# Tuning a minibinder against a nuclear pore complex subunit

The target is a protein from unclassified Bacteroidota annotated as a nuclear pore complex subunit, possibly one domain of it.

Target sequence: MDVLNLKGTDDTPTIVLNAEEKVFNISGRSLPEDAASFYNPVLTWLDDFATTQSGVAMKFEVKLEYFNTASSKLLLDIFSKLESINSNNGNSVNLEWYYEDDDEDMMEAGEEYSELVELNFTLKQY

The binder is a 79-residue minibinder.

Starting sequence: MSERERLYRIDRRTIDETVAITRDLREAGELPVAIGFVRIQLVLFNRYRKRNGDELTDEEREALEELERLLDEAIEEAR

This is the structural model for those sequences.
């Protein structure tokens, strides 16, 4: 599989999706003007992963300081695709949701997402 | 206004986006997901309030009321 490697900006996260090295990470700040266009390569990559990979134990890291409403929907779409990966081809997914020590609201957002999808969420304080 | 404060601001555009997404989820029969999505928006709103000392403009107050109505409607429909 090709590697997806997007360098973050002030307004868009860094994204690294590398099946060979087993690196799956979204980090930074997410306020793209067009969230659907920005995240479409991620959704496409995950679809390709679901059809070509098997027996992978995926640790998917999400470490966002902030995300806007449009991004919140695309994150849900991403997590739904991870749910499908977790259920097929002997793959498994653990989603690691990072929140800052004093950011209870980001922790609560992770808890809400964890109730919407059938994935193992690990909430990690940093 | 700092970049961080701009990021948290809740305005008419934010509400319109939330209503549209929530409507689409409800039409697709994804009522629990719609409820969870609105709750996430309320979490983001509360984060904004904490940073601004609980002082809301009239627009922001209307936005909060709309989000609460969306939540109540989705919960009632799910019964």
């Amino acid at each position: 599989m090709d590697v997806l490697n997007l360098k973050g900006t002030d307004d868009t996260p860094t994204i690294v999706l590398n099946a060979e090295e087993k690196v799956f990470n979204i980090s930074g700040r997410s306020l793209p003007e067009d969230a659907a266009s920005f995240y479409n390569p991620v959704l496409t990559w995950l679809d390709d992963f679901a059809t070509t990979q098997s027996g992978v134990a995926m640790k998917f890291e999400v470490k966002l300081e902030y995300f806007n409403t449009a991004s919140s929907k695309l994150l849900l779409d991403i997590f739904s695709k991870l749910e499908s990966i977790n259920s097929n081809n002997g793959n498994s997914v653990n989603l690691e949701w990072y929140y800052e020590d004093d950011d209870e609201d980001m922790m609560e957002a992770g808890e809400e997402y964890s109730e919407l999808v059938e994935l193992n969420f690990t909430l990690k304080q940093y | 206004m700092s970049e961080r404060e701009r990021l948290y601001r809740i305005d008419r555009r934010t509400i319109d986006e939330t209503v549209a997404i929530t409507r689409d989820l409800r039409e697709a029969g994804e009522l629990p997901v719609a409820i969870g999505f609105v709750r996430i928006q309320l979490v983001l709103f509360n984060r904004y309030r904490k940073r601004n000392g609980d002082e809301l403009t009239d627009e922001e107050r209307e936005a909060l009321e709309e989000l609460e109505r969306l939540l109540d409607e989705a919960i009632e429909e799910a019964r």

The site combines two helical stretches of the target, T69 to L76 and the acid-rich D105 to L116, with loop residues including E65, Y66, F67 and D103. All structures and binding changes here are a computational model's predictions, not observations. Each design is compared with the parent sequence, the best so far. Substitutions are always in the binder.

## Design 1

Q: Does I40->M impair binding?

A: Yes, predicted binding is severely impaired. In binder helix 2, I40 rests against target E112 and Y113. Methionine also reaches target F67 and A109, while binder K50 stops packing against target D105. Isoleucine's compact, branched shape may matter more than reach.

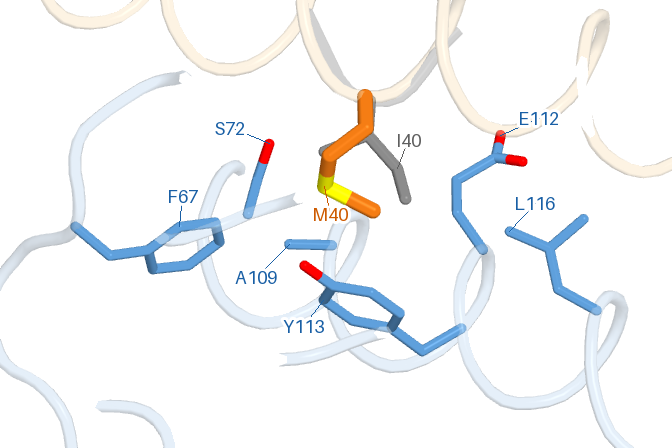
I40->M near target F67, A109, E112 and Y113, with the old side chain gray, the new one orange and target residues blue. Each close-up shows one of several predicted models, with close polar atoms joined by dashes; a bond that most other predictions lack is treated as absent in the text.

## Design 2

Q: After E3->L/V33->I/Q41->T, does the binder bind more or less avidly?

A: Less avidly, the model predicts. L3 removes a loop charge near target D11, and I33 only grazes target L76, which valine packed against. In helix 2, T41 loses glutamine's hydrogen bonds to target T69 and S72, a plausible but unisolated cause.

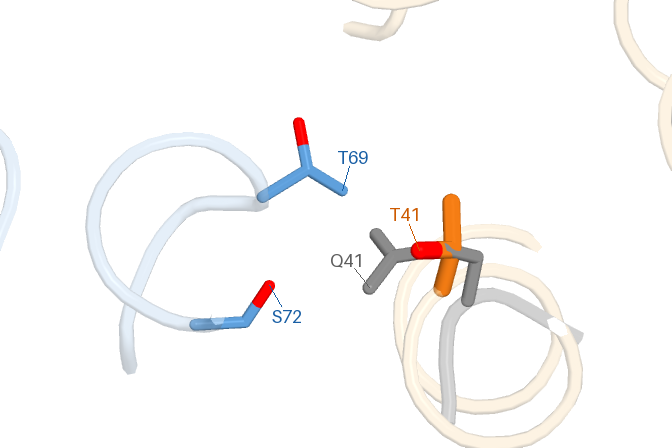
Q41->T beside target T69 and S72.

## Design 3

Q: Does R47->K compromise binding relative to the parent sequence?

A: No, it is a predicted improvement and is carried forward. In helix 2, lysine keeps the salt bridge to target D103 and packing on D105. It gives up a hydrogen bond to the target's E65 backbone but gains packing on Y66 and M106. Its slimmer tip may fit better while still supplying positive charge.

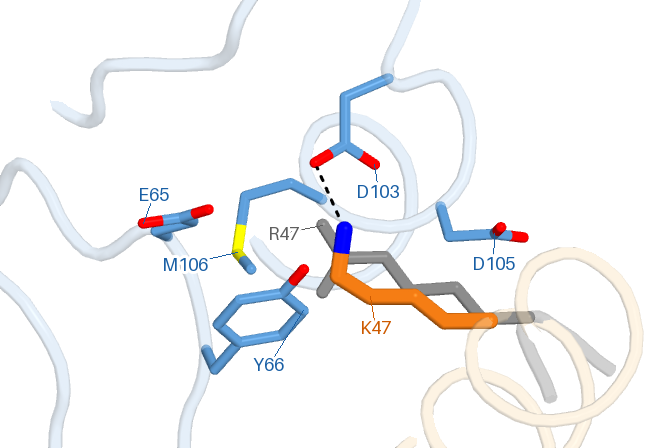
R47->K among target E65, Y66, D103, D105 and M106.

## Design 4

Q: Does Q41->N/V43->E/Y48->A impair binding?

A: No, predicted binding improves, and all three helix 2 substitutions are kept. N41 preserves the hydrogen bonds to target T69 and S72, and A48 meets target Y66, where tyrosine had no stable contact. Binder L7 also reaches Y66, and binder T18 hydrogen-bonds to T69. These gains may outweigh placing acidic E43 against target D105 and E108.

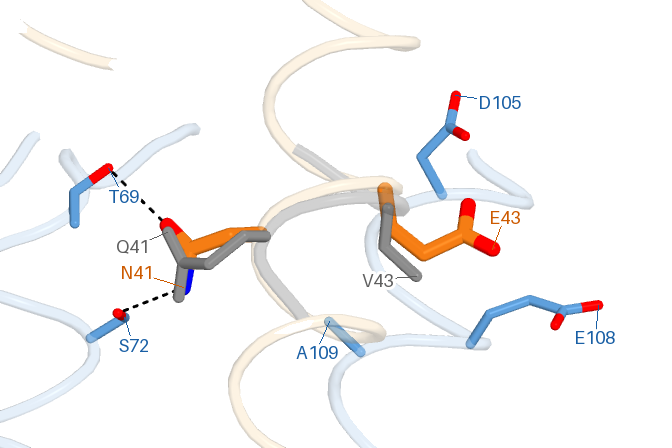
V43->E and Q41->N near target T69, S72, D105 and E108.

## Design 5

Q: After E3->R/E43->I/L44->M, is binding more or less avid?

A: More avid, by prediction, so this becomes the parent sequence. I43 packs against target D105 and E108 without glutamate's like charge. M44 retains leucine's backbone hydrogen bond to target Y66 and packing on Y66 and F67, and adds M106. Position 3 stays unengaged. Charge relief and fuller packing could both contribute.

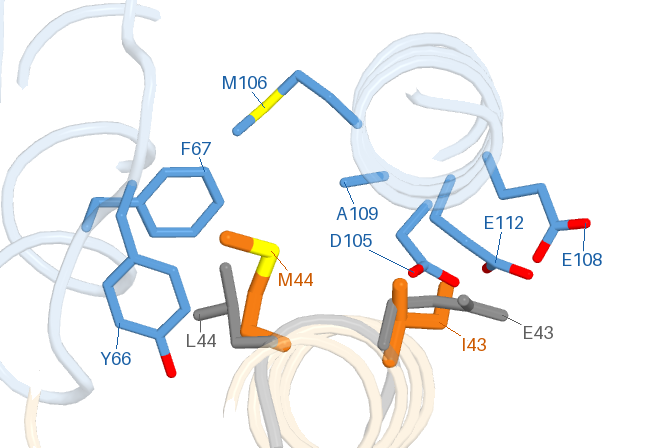
L44->M and E43->I near target Y66, F67, D105, M106 and E108.

## Design 6

Q: Does D11->P/V19->I/V33->T compromise binding?

A: Yes, in the prediction it does. Loop position 11 and helix 1 position 19 have no lasting target contact, and T33, like valine, only brushes target L76 and L116. Binder K47 loses a hydrogen bond to the target's E65 backbone, which it makes in the current parent sequence. The substituted residues' own contacts do not explain the decline.

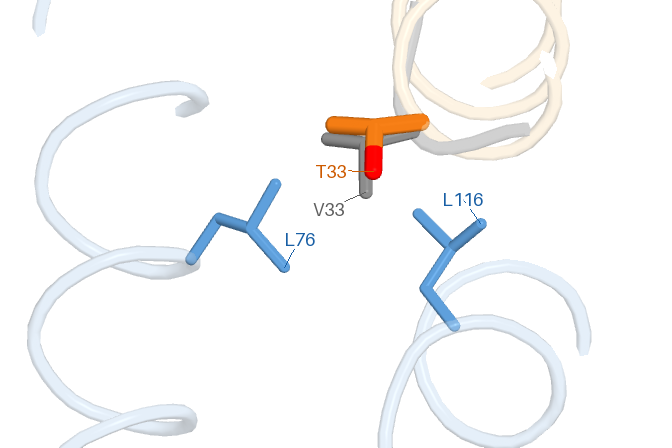
V33->T beside target L76 and L116.

## Design 7

Q: Does R4->L/G36->N/I40->L impair binding?

A: Yes, predicted binding falls sharply. In the loop, L4 trades a salt bridge with target D102 for packing on target R29. N36 adds hydrogen bonds to target E112 and E115, and L40 adds target A109. As in design 1, replacing I40 accompanies a large loss despite new contacts, though here the other substitutions may share the blame.

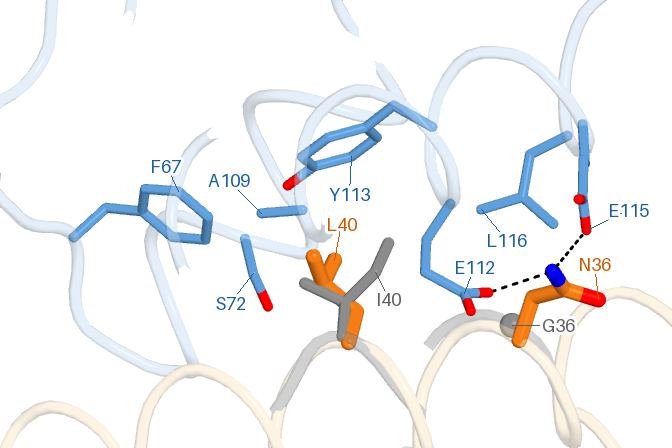
I40->L and G36->N near target F67, A109, E112, Y113 and E115.

## Design 8

Q: After T18->I, does the binder bind more or less avidly?

A: Less avidly, according to the model. In helix 1, threonine hydrogen-bonds to target T69, whereas isoleucine can only pack there. The hydroxyl probably matters, although binder K47 also loses its bond to target E65.

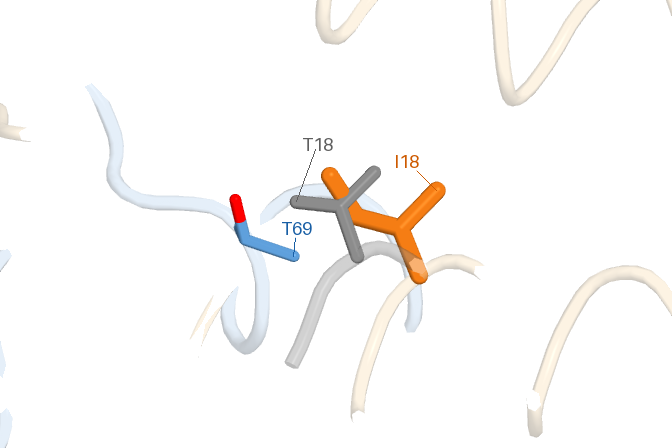
T18->I beside target T69.

## Design 9

Q: Does R12->Y compromise binding relative to the parent sequence?

A: Yes, predicted binding weakens. Neither side chain at this helix 1 position holds a target contact. Binder K47 again loses its bond to target E65, but why is unclear.

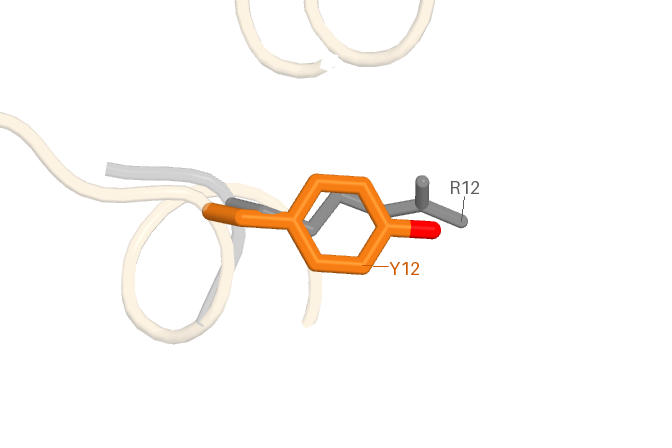
R12->Y, with no target residue close enough to draw.

## Design 10

Q: Does D11->P/E17->L/N46->D impair binding?

A: Yes, the model expects weaker binding. P11 remains unengaged, L17 in helix 1 extends packing from target T69 to A70, and D46 in helix 2 brings a like charge near target D105. Binder K47's bond to target E65 disappears too. No single cause can be assigned.

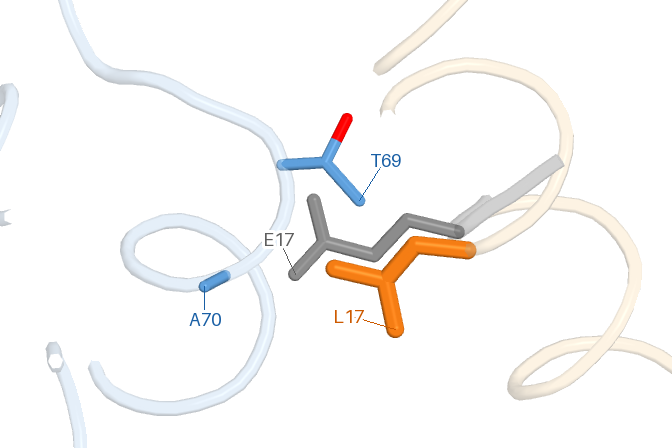
E17->L beside target T69 and A70.

## Design 11

Q: After R3->P/I40->A/K47->R, is binding more or less avid?

A: Less avid, the prediction suggests. Position 3 stays out of contact. A40 loses target F67 and scarcely reaches E112 and Y113. R47 keeps the salt bridge to target D103 but leaves Y66, as does binder A48. Thinner packing is a likely cause, consistent with the preference for lysine in design 3.

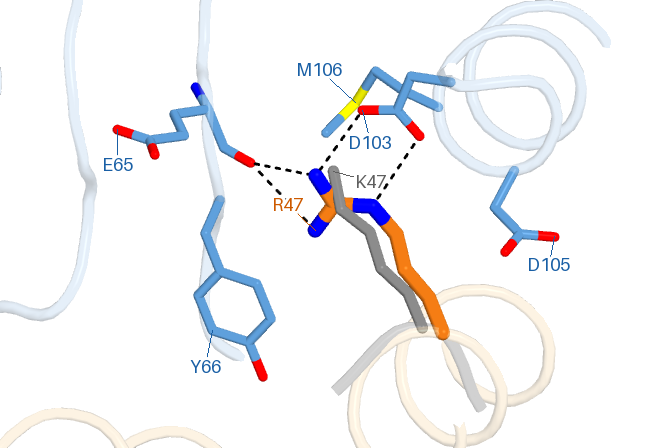
K47->R among target E65, Y66, D103, D105 and M106.

## Design 12

Q: Does L25->M compromise binding?

A: No, it roughly matches the parent sequence in predicted binding and is not kept. In helix 1, leucine skims target K73 and methionine packs against it. Closer contact here apparently adds little.

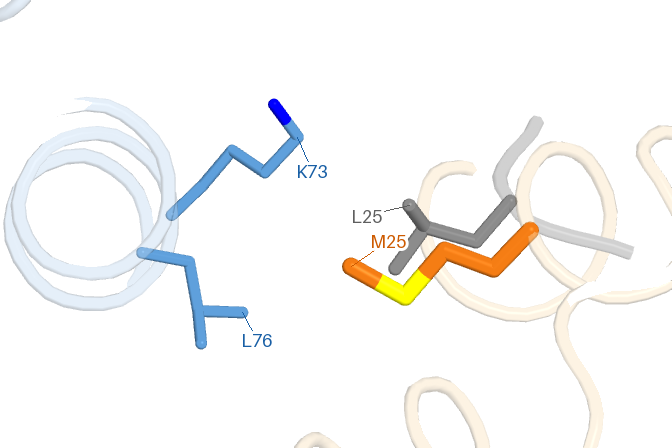
L25->M near target K73 and L76.

## Design 13

Q: Does R4->F/F37->N/M44->T impair binding?

A: Yes, predicted binding is drastically impaired. The model cannot place the binder reliably, so new contacts are unknown. The parent sequence has R4 paired with target D102, F37 against target S72 and K73, and M44 against target Y66, F67 and M106. Removing that charge and both large hydrophobic side chains together may leave too little anchorage.

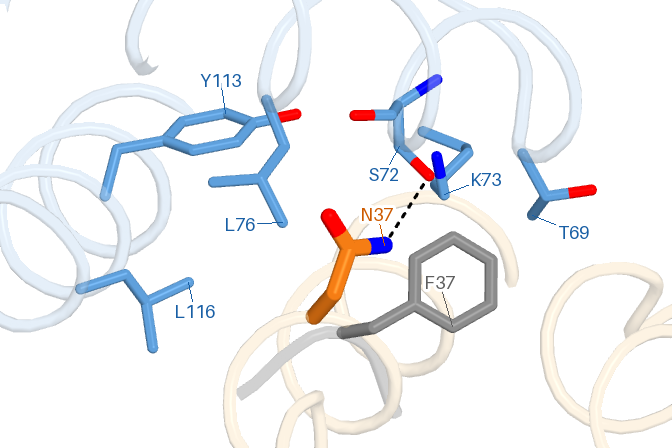
F37->N near target S72, K73 and L76.

## Design 14

Q: After F37->L/F45->M/K47->G, does the binder bind more or less avidly?

A: Less avidly, as modelled. Along helix 2, L37 keeps target S72 and K73 and adds L76, while M45 loses faint contacts with target Y66 and T69. G47 forfeits the salt bridge to target D103, the E65 hydrogen bond and Y66 packing. Losing lysine is the likeliest cause, though it is not isolated.

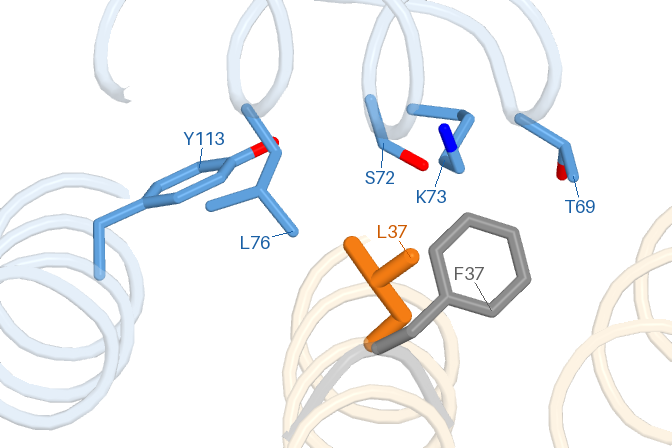
F37->L near target S72, K73 and L76.

## Design 15

Q: Does M1->H/M44->V/R51->H compromise binding?

A: Yes, predicted binding declines. Positions 1 and 51 hold no stable target contact before or after. V44 keeps its backbone hydrogen bond and packing at target Y66 and F67 but loses M106, suggesting that methionine's length helps.

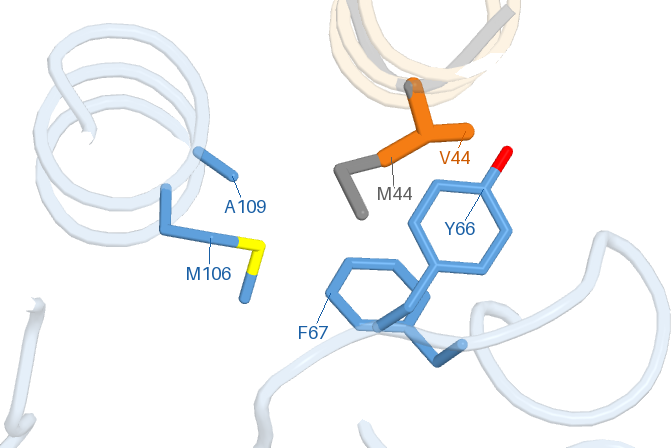
M44->V near target Y66, F67 and M106.

## Design 16

Q: Does R3->N/I21->F/M44->V impair binding?

A: Yes, the computed binding is weaker. N3 stays unengaged, and F21 in helix 1 adds target L76 to its K73 contact. V44 now touches only target F67, and binder E17 and T18 lose target T69. The bulky ring may shift helix 1, compounding the shorter side chain at 44.

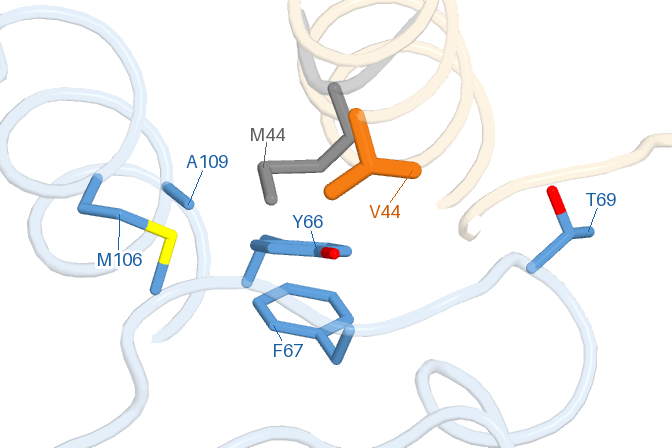
M44->V near target Y66, F67, T69 and M106.

## Design 17

Q: After N46->D, is binding more or less avid?

A: Apparently neither; predicted binding is about unchanged, and the parent sequence stays. Aspartate's charge near target D105 seems tolerable at a position where asparagine had no steady contact. This points to D11->P, E17->L or a combined effect in design 10.

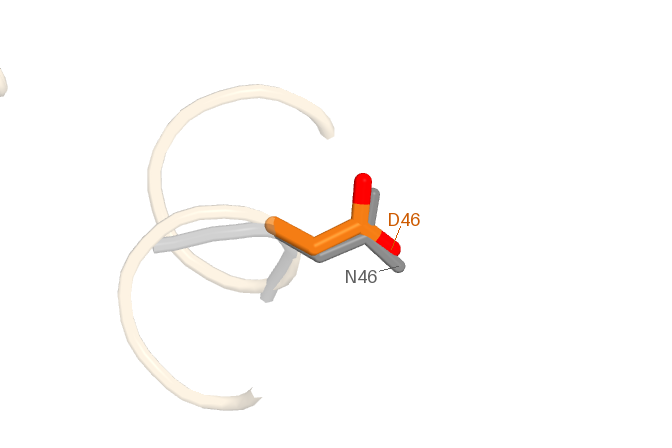
N46->D, with no target residue close enough to draw.

## Design 18

Q: Does I21->D/M44->H/K50->Y compromise binding?

A: Yes, heavily, the model predicts. D21 still touches target K73 but forms no salt bridge. H44 retains only target F67, and Y50 in helix 2 loses lysine's salt bridge to target D105. Binder E17 and T18 also leave target T69. Lost hydrophobic packing and charge pairing probably add up.

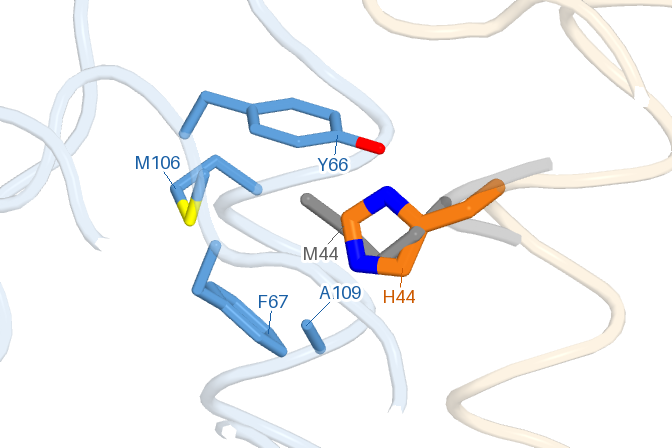
M44->H near target Y66, F67 and M106.

## Design 19

Q: Does V33->T impair binding?

A: No; predicted binding is left essentially intact, and the substitution is not adopted. These similarly shaped helix 2 side chains both just graze target L76 and L116. Design 6's decline therefore more likely involves D11->P, V19->I or the combination.

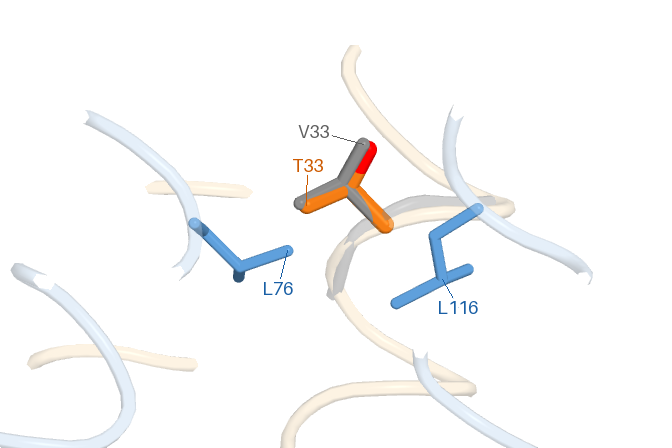
V33->T beside target L76 and L116.

## What the predictions favor

The best is design 5, carrying E3->R/Q41->N/V43->I/L44->M/R47->K/Y48->A. Its interface is modelled confidently, and its predicted binding is far better than the starting sequence's.

Final sequence: MSRRERLYRIDRRTIDETVAITRDLREAGELPVAIGFVRINLIMFNKARKRNGDELTDEEREALEELERLLDEAIEEAR

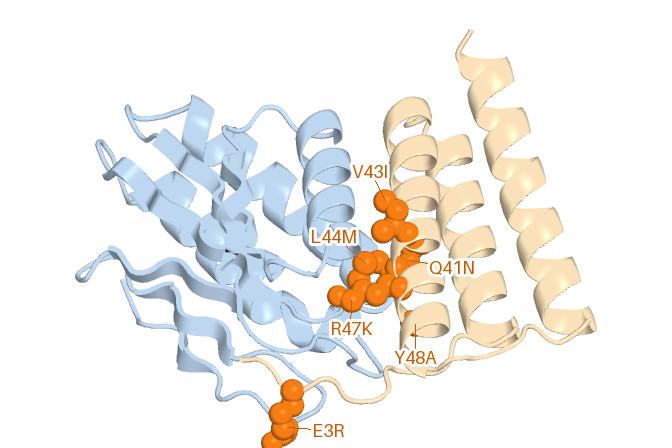
The final complex, with the target pale blue, the binder pale orange and side chains that differ from the start as orange spheres.

The predictions favor a hydrophobic center on binder helix 2: isoleucine at 40 against target F67, E112 and Y113, and a long methionine at 44 reaching target Y66, F67 and M106. Binder F37 and I21 cover target K73, uncharged I43 faces target D105 and E108, and small A48 sits by target Y66, though none of these is tested alone.

Polar partners surround this center. Target T69 takes hydrogen bonds from binder T18 and N41, the latter also serving target S72. Target D102, D103 and D105 pair with binder R4, K47 and K50 respectively, with lysine preferred over arginine at 47.

The predictions argue against replacing I40, removing the hydroxyl at 18, putting short or polar side chains at 44, or stripping the positive charges. Added contacts alone do not assure improvement, and substitutions outside the interface, such as R12->Y, can still weaken predicted binding.